User: The target is a hemerythrin-like domain-containing protein from Pseudomonadota: MGLVWREQLSVGNNVIDSDHRYLIEIINRVEESMAAKDRRALAAALDDLAQYSQVHFDREEKIAAAVGYAQVPNLNESHRQLFEKLGQMRSEFDAVGAEWSLEAAEHFTRFLRNWLIDHVIKEDLLMKPVLQKYSPSFDPR
The starting binder is a nanobody: EVQLVESGGGLVQAGGSLRLSCVASGITISDSLMAWYRQPPGNERDWVATIYKDVTSYADSVKGRFTVSRDNAKNTLYLQMNSLEPEDTATYYCWDWFDDIWGQGTLVTVSS

Structure prediction before any mutation:
């Protein structure tokens, strides 16, 4: 029982959408590792999430700037806050040690789902009108 | 156990209005991404509307006529449907994206 990609989440850019699909896959791996009480798999998935999120945020800001999105500074600040929230969650996980309660697992699950959807719906969909003026495969690298 | 139960469907004349309800149990819907879909007879499910916190979005075919909302105190999702057309005839489903749970649906029939 994990998150599922839906076309309604698309921002109209294949690079950004592909990153969002992969973030969903990583979050599902975190949730699966928590359900299995597999601390090693969980730590690996959290590492992947943090690393991929930074790469994704950097790529997204580059695309946003290249297409002339007016609110790139707001996007940058929001990405900084989201990355801080992930760091705070990771510190919380590290403090729990080898075992975690069902309540803790539910907390982390809800946090990650809201973290992703806040990013996609409240931030990235605002870029859709500008992104739609470009090829879906636009990548300024 | 998460359950979604739709109600409020029925027969209505073209130009009329209906309000659908989706009562959730086992979750607090204020934190979830909730959506309405509809399935016209003999067709696949089509997206209608989405609500997440204070953000809503709509399919082009229903913009200006339908409004999605929720009552967090009652843990209930609503779909207000105005200016109904025969093409709106379908079974309407609510969906919780976070838990990937669907309700059983409520039938809306719009007569011409």
With both chains numbered sequentially, how does it sit?

Expert: Its CDR2 and CDR3 lie against a target helix. Binder Y52 hydrogen-bonds to target N114 and D118, while L33, Y52 and V55 cover target I117 and I121. Binder K53, D54 and D99 form salt bridges with target D118, K122 and the R110/R113 pair, respectively. In CDR3, F98 rests on the helix and W97 reaches the target's N-terminal segment. All structures and outcomes here are computed predictions, and none has been measured.

User: Each step mutates the incumbent, the best design so far. Could F98R give the binder a tighter hold?

Expert: No, a looser hold is predicted. F98 packs against target R110, R113, N114 and I117, whereas the variant has no reliable placement. Arginine probably suffers from bringing positive charge next to two target arginines.

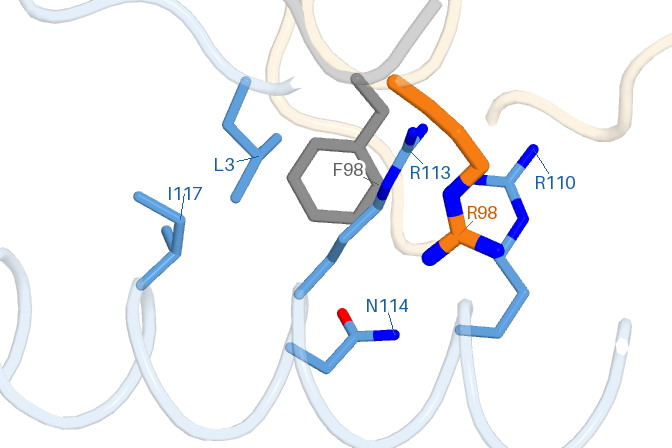
F98R overlaid on the earlier pose, with the old side chain gray, the new one orange, and target residues including R110, R113 and I117 blue. The close-ups each come from a single predicted structure, whose polar contacts are dashed; only those that persist from model to model count as bonds in the text.

User: True or false: the Y52F, F98I variant binds less tightly than the incumbent.

Expert: True, it is predicted to bind less tightly, and its pose is uncertain. Y52F removes the hydroxyl from a residue that hydrogen-bonds to target N114 and D118, while F98I removes a ring from the helix surface. Either could be responsible.

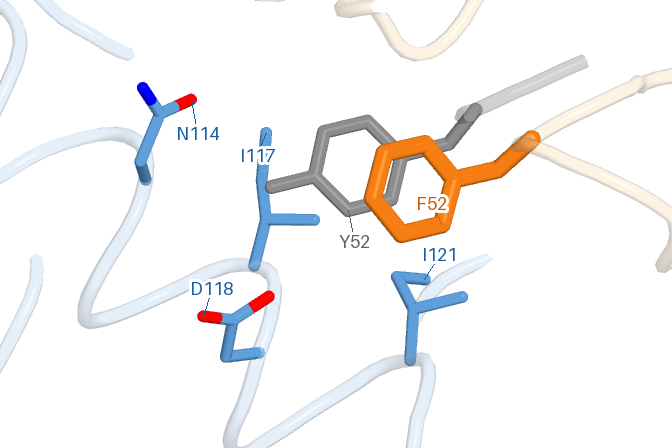
Y52F beside target N114, I117, D118 and I121.

User: How would Y52K with V55P change the interaction?

Expert: It would weaken it greatly, by prediction, leaving no trustworthy pose. Lysine replaces the ring covering target I117 and I121, and proline may distort CDR2 where V55 meets target I121 and K122.

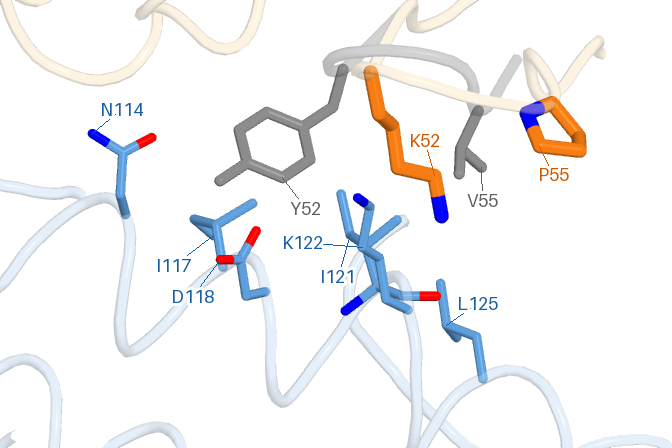
Y52K and V55P overlaid on the earlier pose, near target I117, I121 and K122.

User: Is binding better after W97N, or not?

Expert: Better, the prediction says, so this becomes the incumbent. Asparagine keeps the hydrogen bond to the target's V4 backbone but gives up tryptophan's packing on L3, V4, L9 and I117. Binder W95 now reaches target V4 and F98 reaches L3, although L33 loses target I121 and D99 loses R110. A smaller residue may let its neighbors settle against the N-terminal segment.

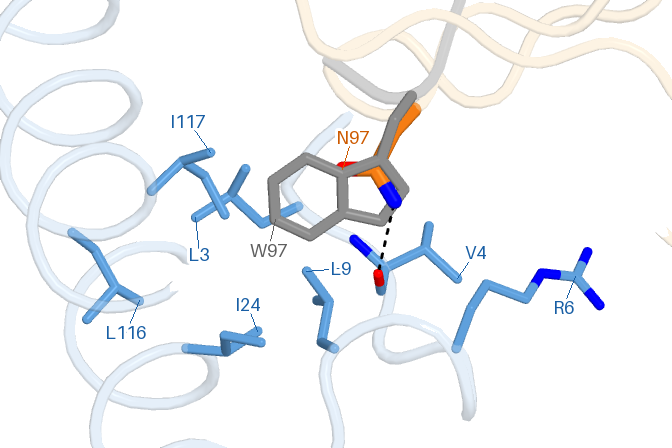
W97N among target L3, V4, L9 and I117.

User: Classify the effect of T28D with S57D on affinity: enhancing, neutral or detrimental?

Expert: Enhancing, as modelled, and both mutations carry forward. Position 28 in CDR1 keeps its backbone hydrogen bond to target R110, position 57 in CDR2 has no lasting contact either way, and a hydrogen bond from binder Y37 to target Q8 disappears. These contacts don't explain the gain. Negative charge near R110 may help, but neither mutation is tested alone.

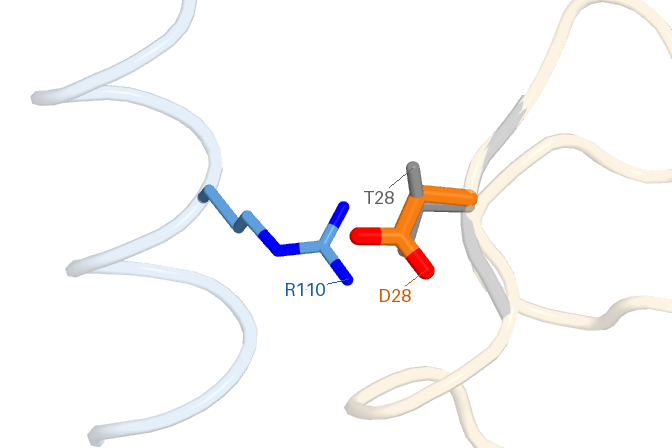
T28D next to target R110.

User: Could K53S with D100G tighten the hold?

Expert: No, a much looser hold is expected, with no dependable pose. K53S removes the salt bridge to target D118, and D100G removes a CDR3 side chain lying against target V4. Any relief from separating binder K53 and target K122, both positive, apparently fails to compensate.

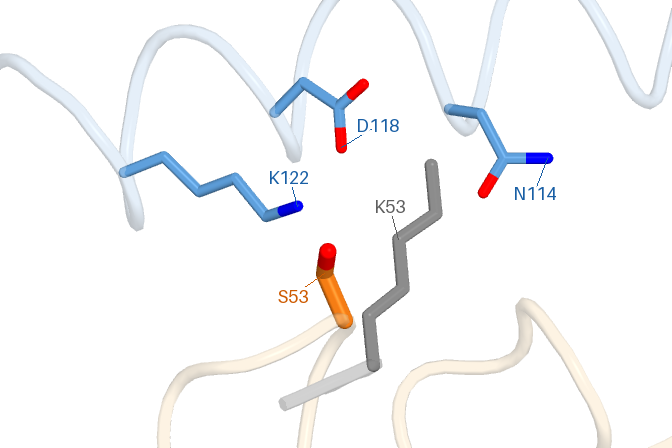
K53S overlaid on the earlier pose, near target N114, D118 and K122.

User: True or false: the N97Y, D99G variant binds less tightly than the incumbent.

Expert: True, predicted binding is weaker. Tyrosine keeps the hydrogen bond to target V4 and packs on L3, V4, R6, L9 and I117, while glycine forfeits the salt bridge to R113. New contacts form elsewhere, but binder W95 and D100 lose target V4, and F98 loses L3. A large ring at 97 may displace its neighbors, though this pair cannot settle which mutation is at fault.

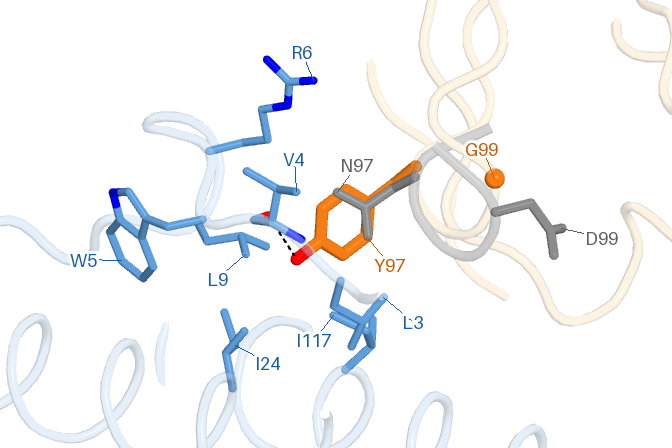
N97Y and D99G, with target L3, V4, R6, L9 and I117.

User: How would S30L change the interaction?

Expert: It would weaken it, according to the prediction. Neither serine nor leucine at this CDR1 position touches the target consistently, so the contacts offer no explanation.

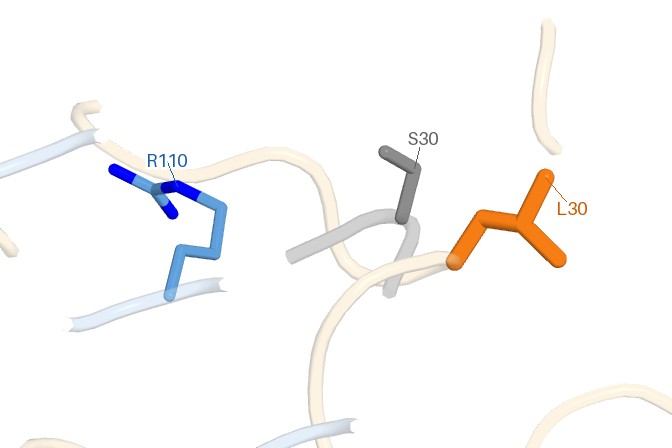
S30L shown with target R110.

User: Is binding better after L33R with D54N, or not?

Expert: Not better; it is predicted to be far worse, and the binder cannot be placed with confidence. L33R puts a charge where leucine meets the hydrophobic target I117. D54 only grazes target K122 in the incumbent, so L33R seems the likelier cause, though the two are not separated.

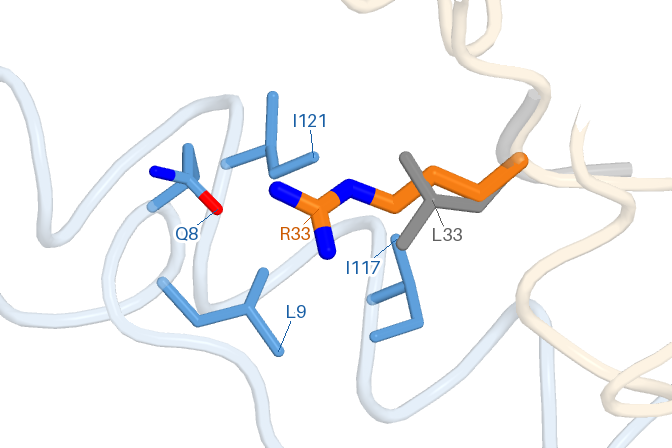
L33R overlaid on the earlier pose, near target Q8, L9, I117 and I121.

User: Is D100Y enhancing, neutral or detrimental for affinity?

Expert: Strongly detrimental, as computed. D100 sits against target V4, and with tyrosine no clear pose emerges. The ring may be too bulky beside the target's N-terminus, or the lost negative charge may matter.

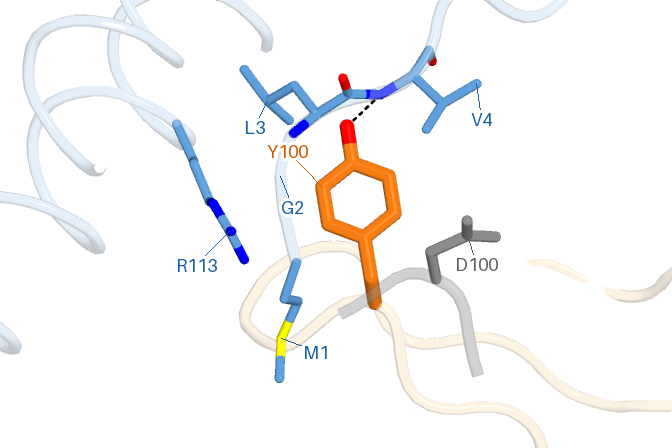
D100Y near target M1, G2, L3, V4 and R113.

User: Could L33I with F98Y give a tighter hold?

Expert: No, the predicted hold is much looser and the placement unreliable. L33I moves a branch point in a side chain touching target I117, and F98Y adds a hydroxyl to the ring packed on target L3, R113, N114 and I117. Both are conservative mutations, which suggests a close fit at one or both positions.

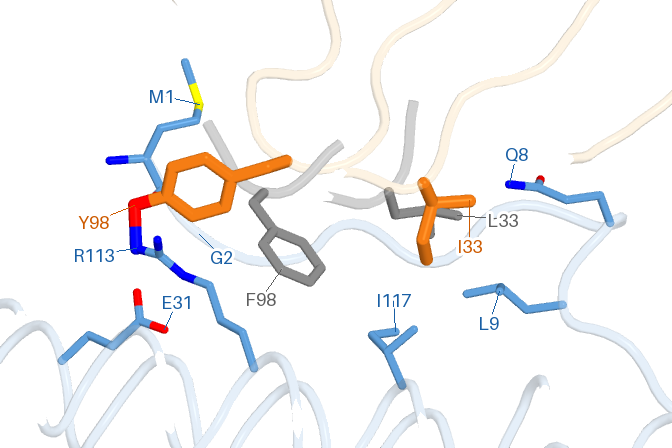
F98Y and L33I, with target residues including L9, R113 and I117.

User: True or false: the F98H variant binds less tightly than the incumbent.

Expert: True, and by a large predicted margin, with no convincing pose. Histidine is still aromatic, but it is smaller and more polar, so it probably cannot replace phenylalanine against target L3 and I117.

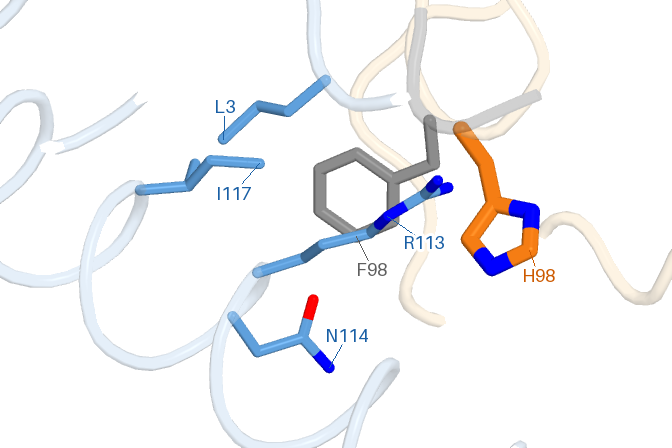
F98H among target L3, R113, N114 and I117.

User: How would S32A with N97S change the interaction?

Expert: It would weaken it sharply in the model, leaving the pose unresolved. S32 in CDR1 merely brushes target R110, whereas N97 hydrogen-bonds to the target's V4 backbone. Serine may be too short for that bond, although S32A could contribute too.

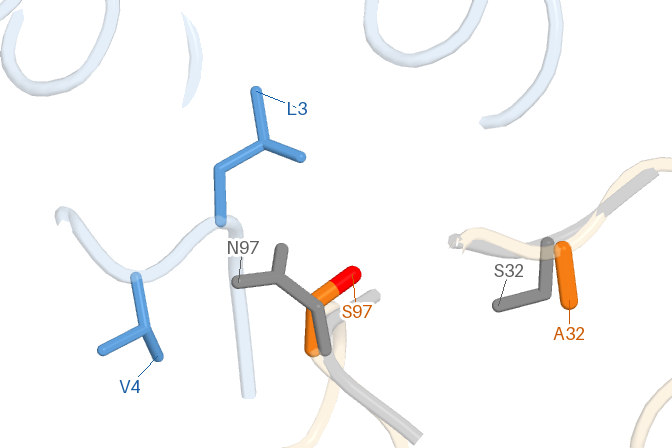
N97S and S32A overlaid on the earlier pose, with target L3 and V4.

User: Is binding better after Y52L with F98S, or not?

Expert: No, it is expected to be far worse, and no pose stands out. Both rings on the target helix go at once. Leucine cannot supply Y52's side-chain hydrogen bonding around target N114 and D118, and serine offers little surface to target L3 and I117.

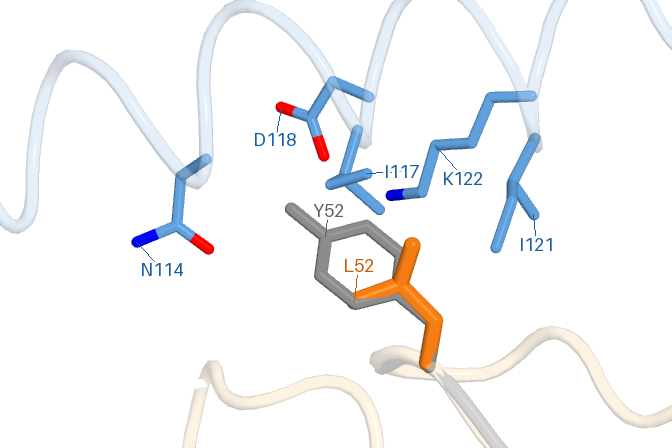
Y52L overlaid on the earlier pose, near target N114, I117, D118 and I121.

User: How would you classify D28E: enhancing, neutral or detrimental?

Expert: Neutral in the prediction, so D28 stays. Both residues hydrogen-bond to target R110 through their backbone and carry the same charge, which may be why the extra length matters little.

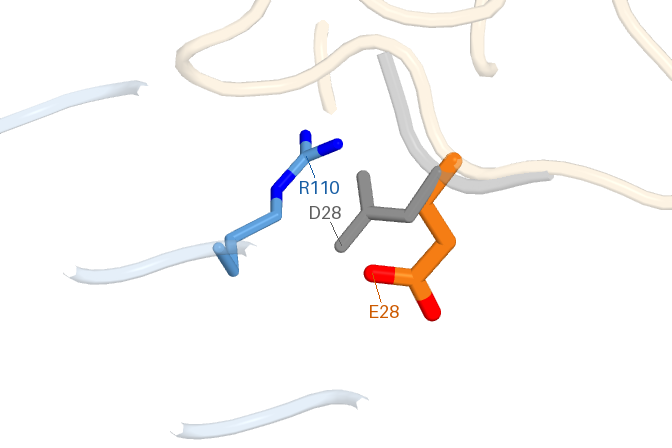
D28E next to target R110.

User: Could F98L with I101P tighten the hold?

Expert: No, the modelled hold is far looser. Leucine keeps target L3 but loses R113, N114 and I117. The binder shifts, and although its Y37 regains target Q8, its Y52 loses the hydrogen bonds to N114. Position 101 has no steady contact before or after, but proline could reshape CDR3, so either mutation may drive the shift.

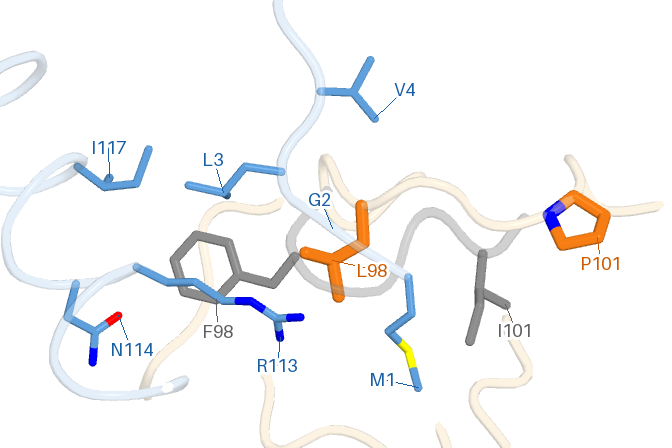
F98L and I101P, with target residues including L3, R113, N114 and I117.

User: True or false: D99G alone makes the binder bind less tightly than the incumbent.

Expert: False; it is predicted to bind more tightly and becomes the incumbent. The salt bridge to target R113 goes and glycine only skims target M1, but binder N97 now packs against target V4. Glycine's flexibility may help CDR3 seat itself. This also points to N97Y as the liability when the two were combined.

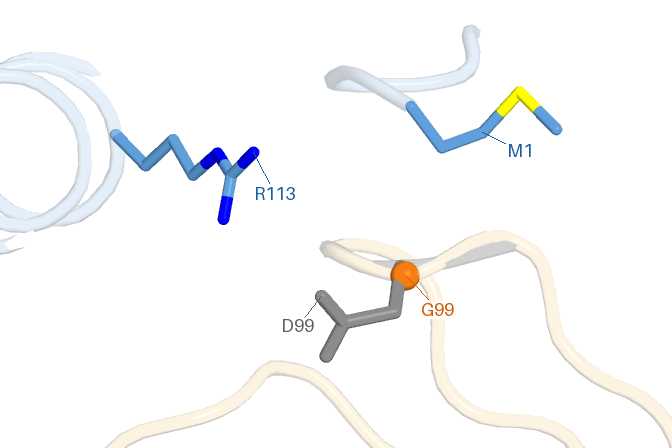
D99G near target M1 and R113.

User: How would Y52R with N97D change the interaction?

Expert: It would weaken it greatly, the prediction says, with no credible pose. Arginine replaces the ring lying on target I117, D118, I121 and K122. Aspartate lacks asparagine's side-chain hydrogen-bond donor, which may matter at the target's V4 backbone. Their separate effects are unknown.

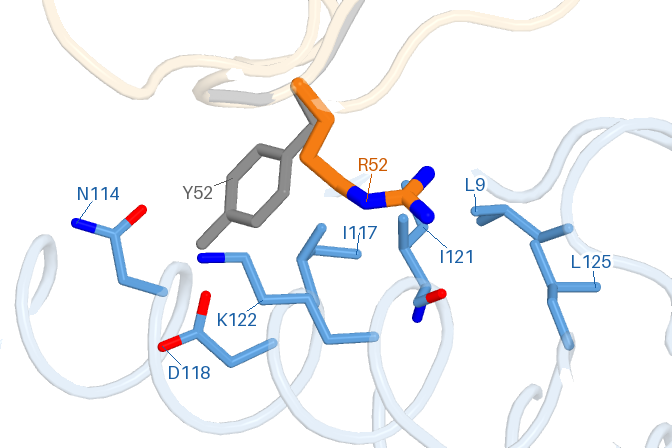
Y52R overlaid on the earlier pose, near target N114, I117, D118, I121 and K122.

User: Which design comes out best overall?

Expert: The one carrying T28D, S57D, W97N and D99G: EVQLVESGGGLVQAGGSLRLSCVASGIDISDSLMAWYRQPPGNERDWVATIYKDVTDYADSVKGRFTVSRDNAKNTLYLQMNSLEPEDTATYYCWDNFGDIWGQGTLVTVSS
Its predicted binding is far better than the starting design's, though confidence in the modelled interface is only moderate.

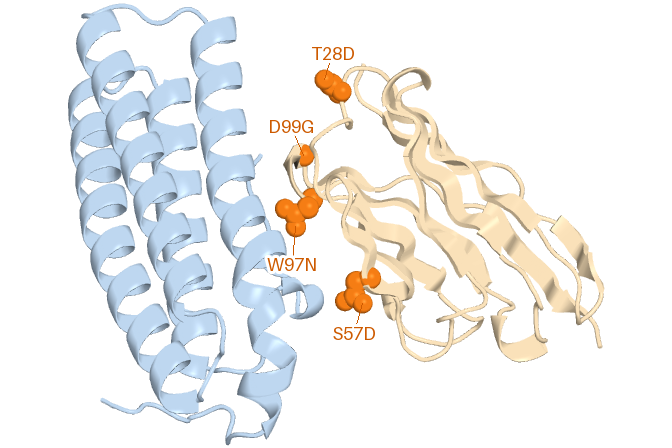
The final complex, with the target pale blue, the binder pale orange and the side chains that differ from the start as orange spheres.

User: What does this target want from a binder?

Expert: The predictions favor a binder that covers the helix from target R113 to K122 while fitting closely against target L3 and V4. Phenylalanine at binder position 98 spans both areas, and every variant replacing it fares worse, including arginine and histidine alone. Y52 supplies a ring for target I117 and I121 and hydrogen bonds to N114 and D118. Around it, L33 and V55 add hydrophobic packing and K53 pairs with target D118. Keeping these four is favored, although they are only ever mutated alongside another residue.

Near the target's N-terminus, the predictions favor compact residues: asparagine at binder position 97 to bond with the V4 backbone, glycine at 99 and aspartate at 100, with W95 packing alongside. Aspartates at 28 and 57 help as a pair, and glutamate serves about as well at 28.

The predictions argue against large rings at 97 or 100, polar or charged replacements at 98, and leucine at 30. They also caution against choosing a residue just for its own contacts, since both W97N and D99G give some up and improve predicted binding.